# Side-chain swaps in a minibinder for a Bacillales reverse transcriptase domain-containing protein

The target was a reverse transcriptase domain-containing protein from Bacillales, possibly a single domain of it.

Target sequence: MKDRVAQMATKMIIEPIFEADFHDCSFGFRPKRNAHQAIARIRKASKKCFWVVDVDIQGYFDNINQVKLMKLLEQRISDRRVLKLIRKWLEAGIMEEGNIRNTVTGTPQGGVISPLLANIYLNTMDRLWEKKFKHLGELIRYADDYVIMCKSKQQALDSIQVIQSIMGKLDLSINRDKSKLINLWNDIDGFDFLGFHNRKLPIRRKGGNTLYVMAHIPKKNAMKKMRAKIKAYTAPRNKLYLDIRELVKV

Starting minibinder: MDETDKFVFDLSELRFYLRILKREYRELMADDSEENKEEKERKAKELEKMIKEVEEEIKEFEQ

The predicted pose of the binder on its target:
Amino acid sequence: MKDRVAQMATKMIIEPIFEADFHDCSFGFRPKRNAHQAIARIRKASKKCFWVVDVDIQGYFDNINQVKLMKLLEQRISDRRVLKLIRKWLEAGIMEEGNIRNTVTGTPQGGVISPLLANIYLNTMDRLWEKKFKHLGELIRYADDYVIMCKSKQQALDSIQVIQSIMGKLDLSINRDKSKLINLWNDIDGFDFLGFHNRKLPIRRKGGNTLYVMAHIPKKNAMKKMRAKIKAYTAPRNKLYLDIRELVKV
Amino acid sequence: MDETDKFVFDLSELRFYLRILKREYRELMADDSEENKEEKERKAKELEKMIKEVEEEIKEFEQ
């Protein structure tokens, strides 16, 4: 209880500092940013980039290197009392997977600063990509989920190798069984990101031409939740105007 | 704001990245479509800068 108040106070002090460092490619756990914005960025990139690297980081939150995270914090924070508090919270396990889930769901057991710390750690990847590797493709990240949108297969293959190298420097590994390389024009596969199945769908234009557009199809569990919301909103005594933006929110 | 530059790539990684950059440059210059000639020149200069930077890093290992 007392630690949650101290975490909130610390977050309020340091978050603006690190938000100034964060890149436009990152949409998760950030003020005024959401999953819909990440999906919109994917739609824009898909107009020219048809190869998708869908990467899964093996056990991201549990495997954050605390020494390296503290070094990243020390580059912007000089107050030893703040750094000491953060180090104590890290040693107490605030970055463990279960604690991150509690924080995201807002349960009393969850800390409040760990999503910011997770973004600080992976911002290293965002910065390296922007500075050295943006020619390979467009990186789009939501917390520890990300894709790279590439124009060619070779760029996608090179991106995988670069990401593996960067992950190694962060003491992280990709989960090869959950990671995928996808061509959007094959139509068969598509990719799953942020609760949506994303794929190109053909639309027949006037005059017989076919236009392909990026579709974002809610996954099975999201459809079940959406159907429940629709049923609640259309109940006879509580007919409500349904806003589709409400249905696709995380 | 240069904290990410402190993650030092080893010589084999730098040589791999240089190979990637040179391939991207070669493919860009071989594109005779002439669409967006101004953008092609801009991208070429960016790649040349990146290649030079990686070559300088490699030279630091060759001392």
């Amino acid at each position: 209880m007392k630690d949650r108040v101290a975490q909130m106070a610390t977050k309020m002090i340091i978050e603006p500092i690190f938000e100034a460092d964060f890149h436009d490619c990152s949409f998760g756990f950030r003020p005024k940013r959401n999953a819909h914005q990440a999906i919109a960025r994917i739609r824009k990139a898909s107009k020219k980039c048809f190869w998708v690297v869908d990467v899964d980081i093996q056990g991201y939150f549990d495997n954050i290197n605390q020494v390296k995270l503290m070094k990243l914090l020390e580059q912007r924070i000089s107050d030893r009392r703040v750094l000491k508090l953060i180090r104590k919270w890290l040693e107490a396990g605030i970055m463990e997977e279960g604690n991150i889930r509690n924080t995201v769901t807002g349960t009393p057991q969850g800390g409040v600063i760990s999503p910011l710390l997770a973004n600080i750690y992976l911002n290293t990847m965002d910065r390296l990509w922007e500075k050295k590797f943006k020619h390979l493709g467009e990186l789009i990240r939501y917390a520890d989920d990300y894709v790279i949108m590439c124009k060619s297969k070779q760029q996608a293959l090179d991106s995988i190798q670069v990401i593996q190298s960067i992950m190694g420097k962060l003491d992280l590994s990709i989960n090869r069984d959950k990671s995928k390389l996808i061509n959007l024009w094959n139509d068969i596969d598509g990719f799953d990101f942020l609760g949506f199945h994303n794929r190109k769908l053909p639309i027949r234009r006037k005059g017989g031409n076919t236009l392909y557009v990026m579709a974002h199809i809610p996954k099975k569990n999201a459809m079940k939740k959406m159907r429940a919301k629709i049923k609640a909103y259309t109940a006879p005594r509580n007919k409500l105007y349904l806003d589709i933006r409400e249905l696709v929110k995380v | 704001m240069d904290e990410t530059d402190k993650f030092v790539f080893d010589l084999s990684e730098l040589r791999f990245y240089l190979r990637i950059l040179k391939r991207e440059y070669r493919e860009l210059m071989a594109d005779d479509s002439e669409e967006n000639k101004e953008e092609k020149e801009r991208k070429a200069k960016e790649l040349e800068k990146m290649i030079k930077e990686v070559e300088e890093e490699i030279k630091e290992f060759e001392q």

All structures and binding effects here were computed rather than measured, and they could be mistaken.

## The binder's N-terminal loop and two helices

With E3->K in the binder's N-terminal loop and E57->D in helix 2, the target was predicted to be held more weakly. The first swap reversed a charge and the second shortened an acidic side chain. Neither the starting design nor the variant had a reliable placement on the target, so contacts could not explain the difference. The starting design remained the parent sequence.

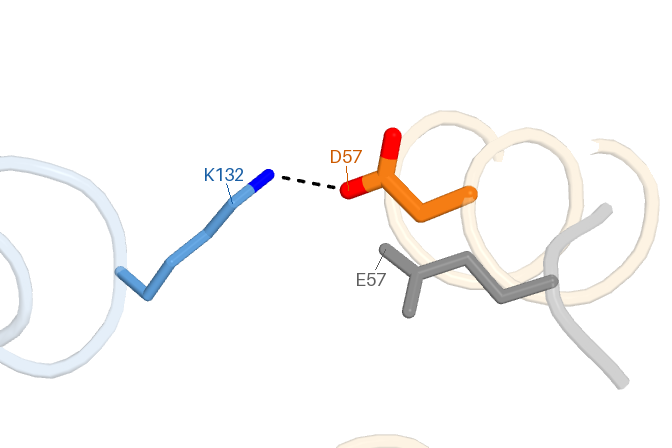
The binder's E57->D swap near target K132, with the old side chain in gray, the new one in orange and target residues in blue. These views use one predicted model apiece and draw its polar contacts as dashes; a bond that most other predictions lack is treated as absent in the text.

In the E3->P variant, the modelled bond with the target was stronger than in the parent sequence. The binder now took up a credible position, with P3 resting against target R127. Proline restricts the backbone, so it may have steadied the loop while offering a nonpolar ring to the arginine. That would fit the lack of benefit from flexible lysine, although lysine was never tried alone. P3 was carried forward.

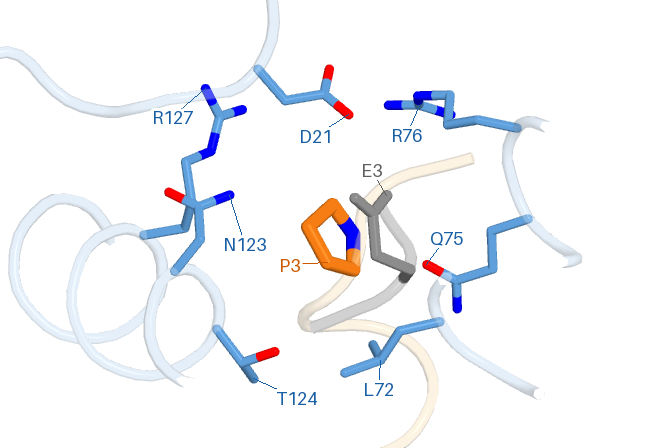
The binder's E3->P swap with target L72, Q75, R76, N123, T124 and R127.

Pairing R23->Q in helix 1 with L47->M in helix 2 was computed to be very unfavorable for binding. In the parent sequence, R23 lay against target Q154 and formed a salt bridge with D158, while L47 leaned on target H135. The variant could no longer be placed with confidence. Glutamine cannot supply arginine's charge and methionine is more flexible than leucine, so either might have contributed. Both swaps were dropped.

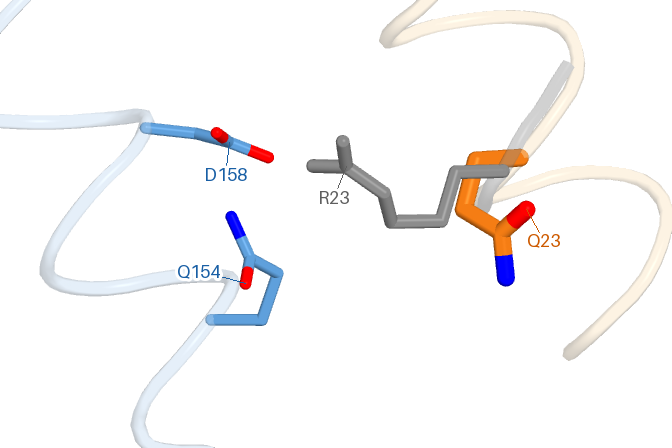
The binder's R23->Q swap with target Q154 and D158.

With F7->I in the loop, the target was expected to be held more tightly. F7 had touched target T124, K169 and L170. Isoleucine kept T124 and K169 but gave up L170, and binder T4 gained a hydrogen bond to target K131. The smaller, branched side chain may have let the loop settle more comfortably. I7 joined the parent sequence.

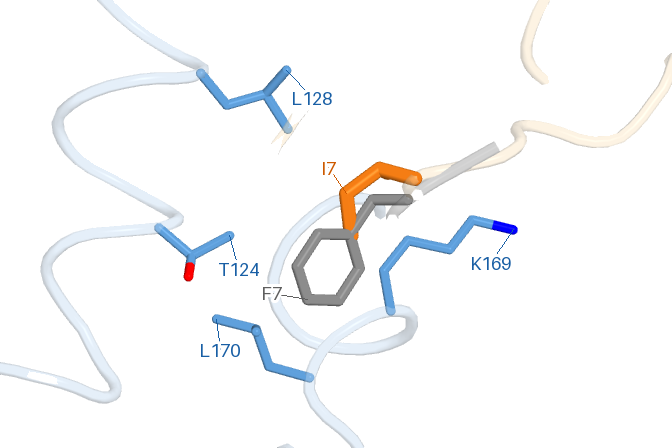
The binder's F7->I swap with target T124, L128, K169 and L170.

In the T4->I variant, the predicted bond with the target was far weaker than in the parent sequence. This loop threonine had nestled against target R127 and L128 while hydrogen-bonding to K131. With isoleucine, the binding position became uncertain. Both side chains branch close to the backbone, but isoleucine is larger and has no hydroxyl, which suggested a need for a small polar group here. T4 stayed.

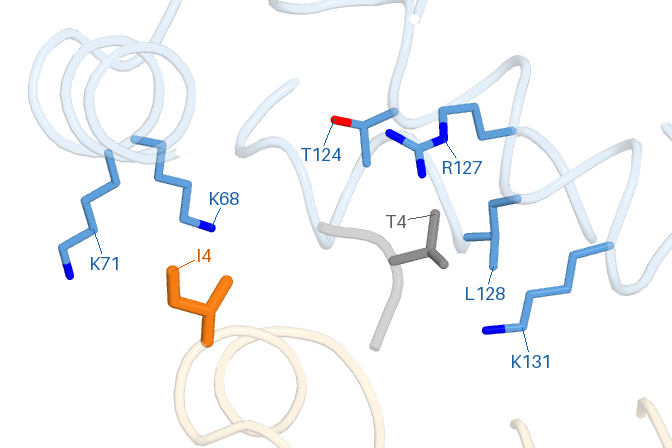
The binder's T4->I swap, laid onto the earlier design's pose, with target T124, R127, L128 and K131.

## The surface around target H135 and Q155

E24->Q, in helix 1, was modelled as unfavorable for binding. The glutamate had touched and hydrogen-bonded to target Q155. Glutamine did the same and also reached target H135 and L136, so the contacts did not explain the decline. Its shape is nearly that of glutamate, which left the lost negative charge as a possible cause. The swap was not kept.

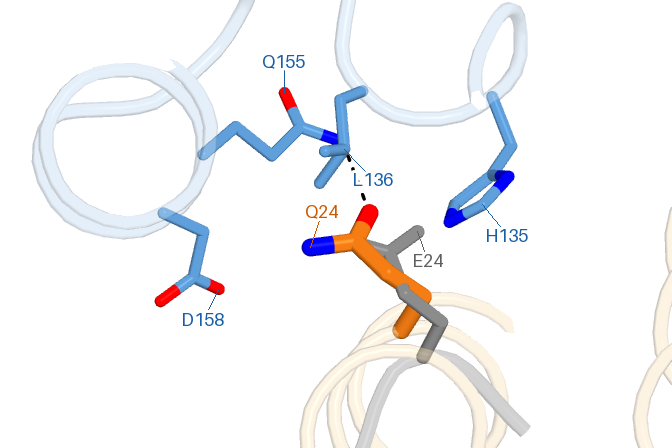
The binder's E24->Q swap with target H135, L136, Q155 and D158.

With E24->K, the target was predicted to be held more weakly. Lysine lay against target H135 and abandoned Q155. Binder L21 lost its contact with H135, while binder K43 moved away from the similarly charged target K151. Relief of that possible repulsion was apparently not enough, and the result again fitted a preference for an acid at position 24. The parent sequence was unchanged.

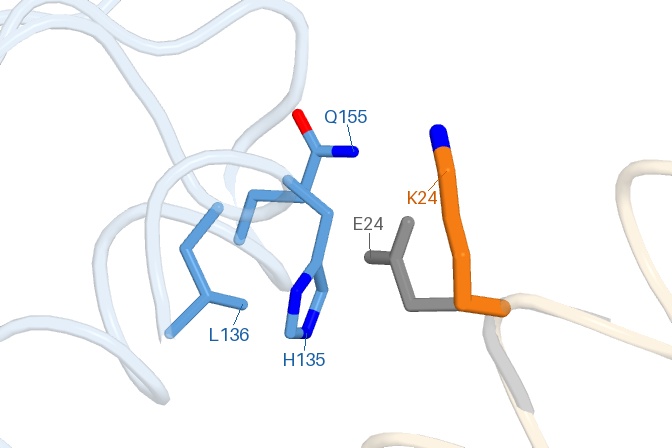
The binder's E24->K swap with target H135, L136 and Q155.

In the variant combining D2->L in the loop with E24->S, the computed bond was weaker than in the parent sequence. D2 had formed a salt bridge with target K131, whereas leucine only grazed R127. The short serine lost target Q155 and merely brushed H135 and L136. The binder's loop also lost the P3 contact with R127, the T4 hydrogen bond to K131 and the F9 contact with F133. The aspartate may have been tethering the loop, but its effect could not be separated from the serine's. Neither swap was retained.

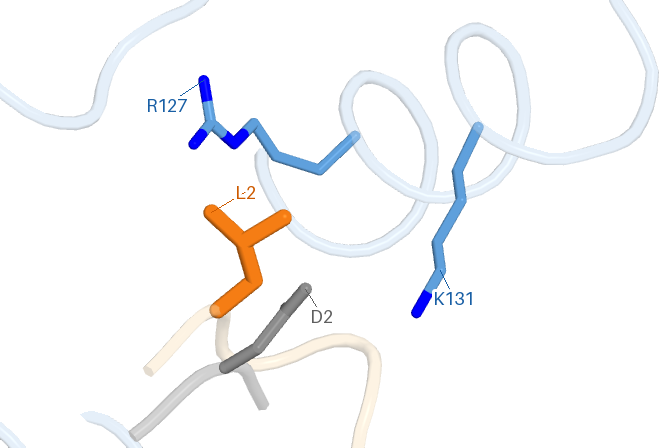
The binder's D2->L swap with target R127 and K131.

Combining I20->R in helix 1 with L47->R in helix 2 was predicted to be very unfavorable for binding. I20 had sat against target L136 and D158. Arginine formed a salt bridge with D158 but left L136, and binder R23 lost both its own bridge to D158 and its contact with Q154. R47 hardly reached target H135, where leucine had rested. The new bridge seemed only to displace an existing one, while nonpolar contact was sacrificed. Both arginines were discarded.

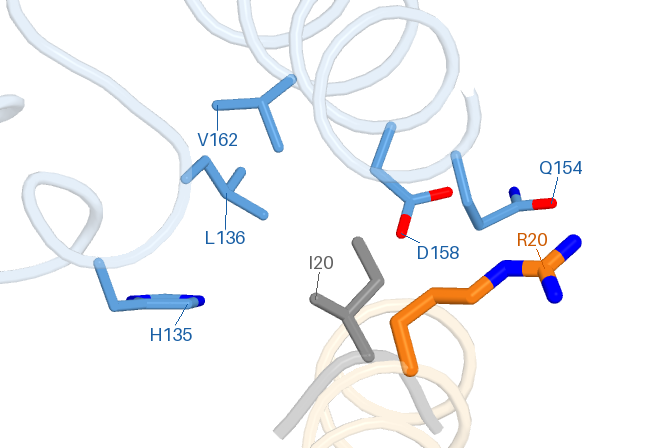
The binder's I20->R swap with target H135, L136, Q154, D158 and V162.

With E46->M in helix 2, the target was expected to be held about equally tightly. Glutamate had only skimmed target K134. Methionine settled against target H135, and binder E24 also came to touch and hydrogen-bond to that histidine. The added contacts brought no clear predicted gain, so E46 remained.

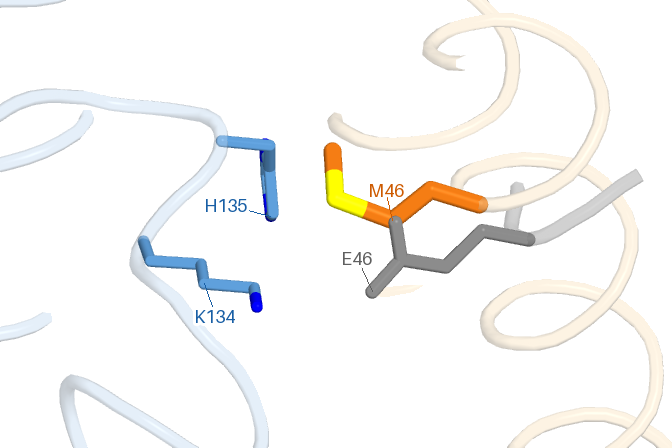
The binder's E46->M swap with target K134 and H135.

## The surface around target F133, S165 and K169, and the binder's ends

In the variant with F9->L in the loop and E57->D in helix 2, the modelled bond was much weaker than in the parent sequence. F9 had lain against target L128, F133 and K169, and E57 had formed a salt bridge with target K132. No dependable placement survived the swaps. Leucine might have underfilled the ring's site, or aspartate might have fallen short of the lysine. E57->D had now appeared in two poorer variants, but never alone. The pair was set aside.

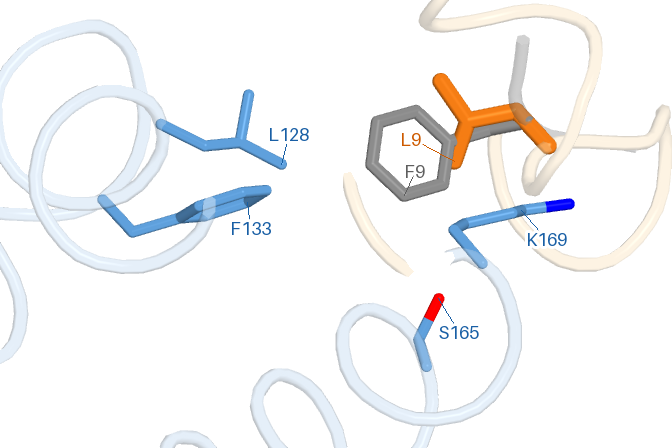
The binder's F9->L swap, laid onto the earlier design's pose, with target L128, F133, S165 and K169.

F16->L in helix 1, together with F61->K in helix 2, was computed to be favorable for binding. Leucine kept the phenylalanine's contact with target Q161, and neither residue at position 61 touched the target consistently. Binder Y17 gained contact with target S165 and binder E24 with L136, while F9 lost F133. A smaller residue at 16 may have reseated the helix, and lysine may have better suited a position outside the interface. Neither could be credited alone, and both entered the parent sequence.

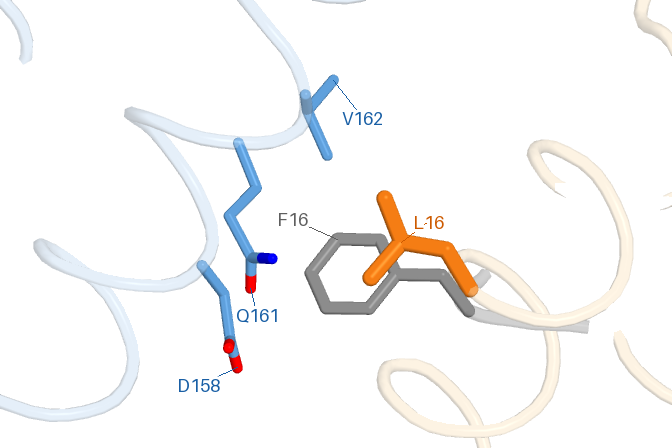
The binder's F16->L swap with target D158, Q161 and V162.

With M1->Q at the tip of the loop, the target was predicted to be held about equally tightly. Methionine's contact with target Q75 disappeared, but the backbone hydrogen bond to target R76 persisted. The backbone therefore seemed to matter more here than the side chain. M1 was left in place.

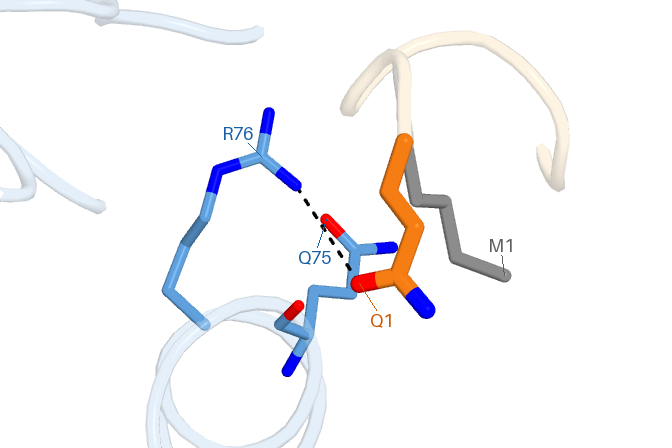
The binder's M1->Q swap with target Q75 and R76.

In the variant with E13->Q and R19->Q, both in helix 1, the predicted bond was weaker than in the parent sequence. E13 had touched and hydrogen-bonded to target S165 and formed a salt bridge with K169. Glutamine hydrogen-bonded to both but could not pair charges. R19 had only a marginal contact with target Q161, and Q19 had no lasting one. The lost bridge was the likelier cause, though it was not isolated. Neither swap went forward.

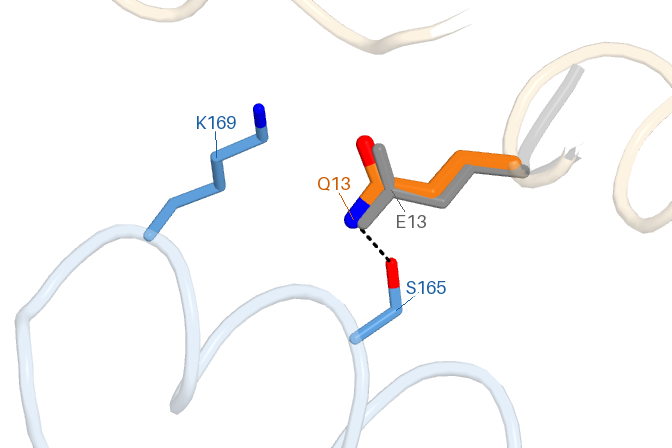
The binder's E13->Q swap with target S165 and K169.

K6->G in the loop, together with Y17->F in helix 1, was modelled as favorable for binding. K6 had only brushed target Q75. Glycine made no sustained contact, but binder D2 gained a backbone hydrogen bond to Q75, perhaps because the loop could bend more freely. F17 kept the tyrosine's contacts with target F133, V162 and S165 while losing its hydrogen bond to S165. The hydroxyl thus appeared dispensable in this pairing, and both swaps were kept.

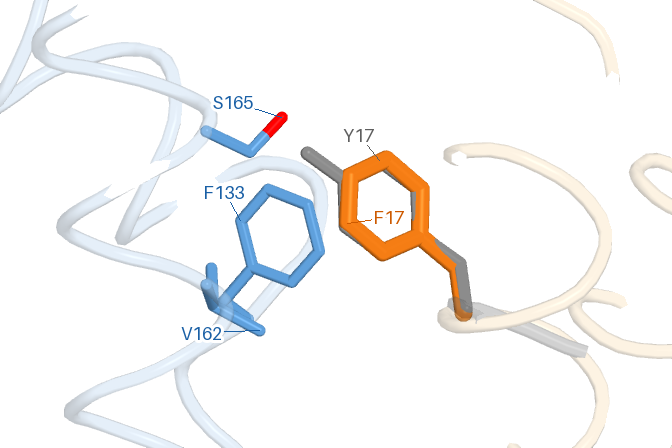
The binder's Y17->F swap with target F133, V162 and S165.

## The whole interface

The best design carried E3->P, K6->G, F7->I, F16->L, Y17->F and F61->K. It was predicted to bind far better than the starting design, with a confidently modelled interface.

Best sequence: MDPTDGIVFDLSELRLFLRILKREYRELMADDSEENKEEKERKAKELEKMIKEVEEEIKEKEQ

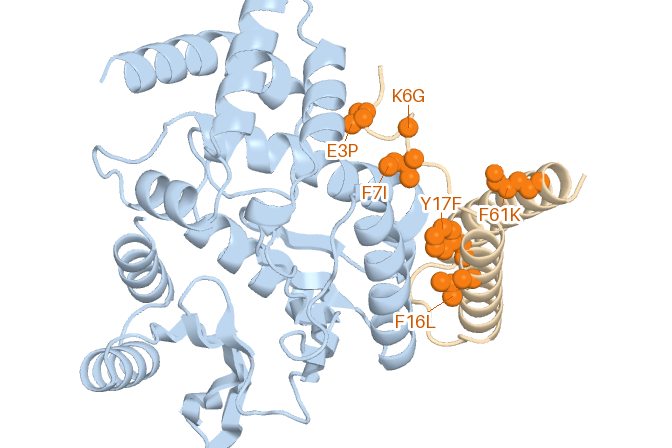
The final complex, with the target in pale blue, the binder in pale orange and the side chains that differ from the start as orange spheres.

In the binder's loop, the predictions favored proline at 3 against target R127, a small polar threonine at 4 for K131, and a branched nonpolar residue at 7 against T124 and K169. Each preference rested on a single swap, as did the one for glutamate at 24 beside target Q155, even though that acid ended up close to target D158. The backbone at binder positions 1, 2 and 8 also hydrogen-bonded to target R76, Q75 and K169, respectively.

Paired swaps gave more tentative support to acids at binder positions 2, 13 and perhaps 57, facing target K131, K169 and K132, and to arginine at 23 facing D158. They also favored aromatic rings at 9 against target L128 and at 17 against F133 and V162, with aliphatic side chains at 16, 20 and 47 against Q161, L136 and H135.

The predictions argued against a larger nonpolar residue at 4, against neutralizing the paired charges, and against putting arginines into the nonpolar contacts at 20 and 47. Extra contact around target H135 was not enough by itself to improve predicted binding.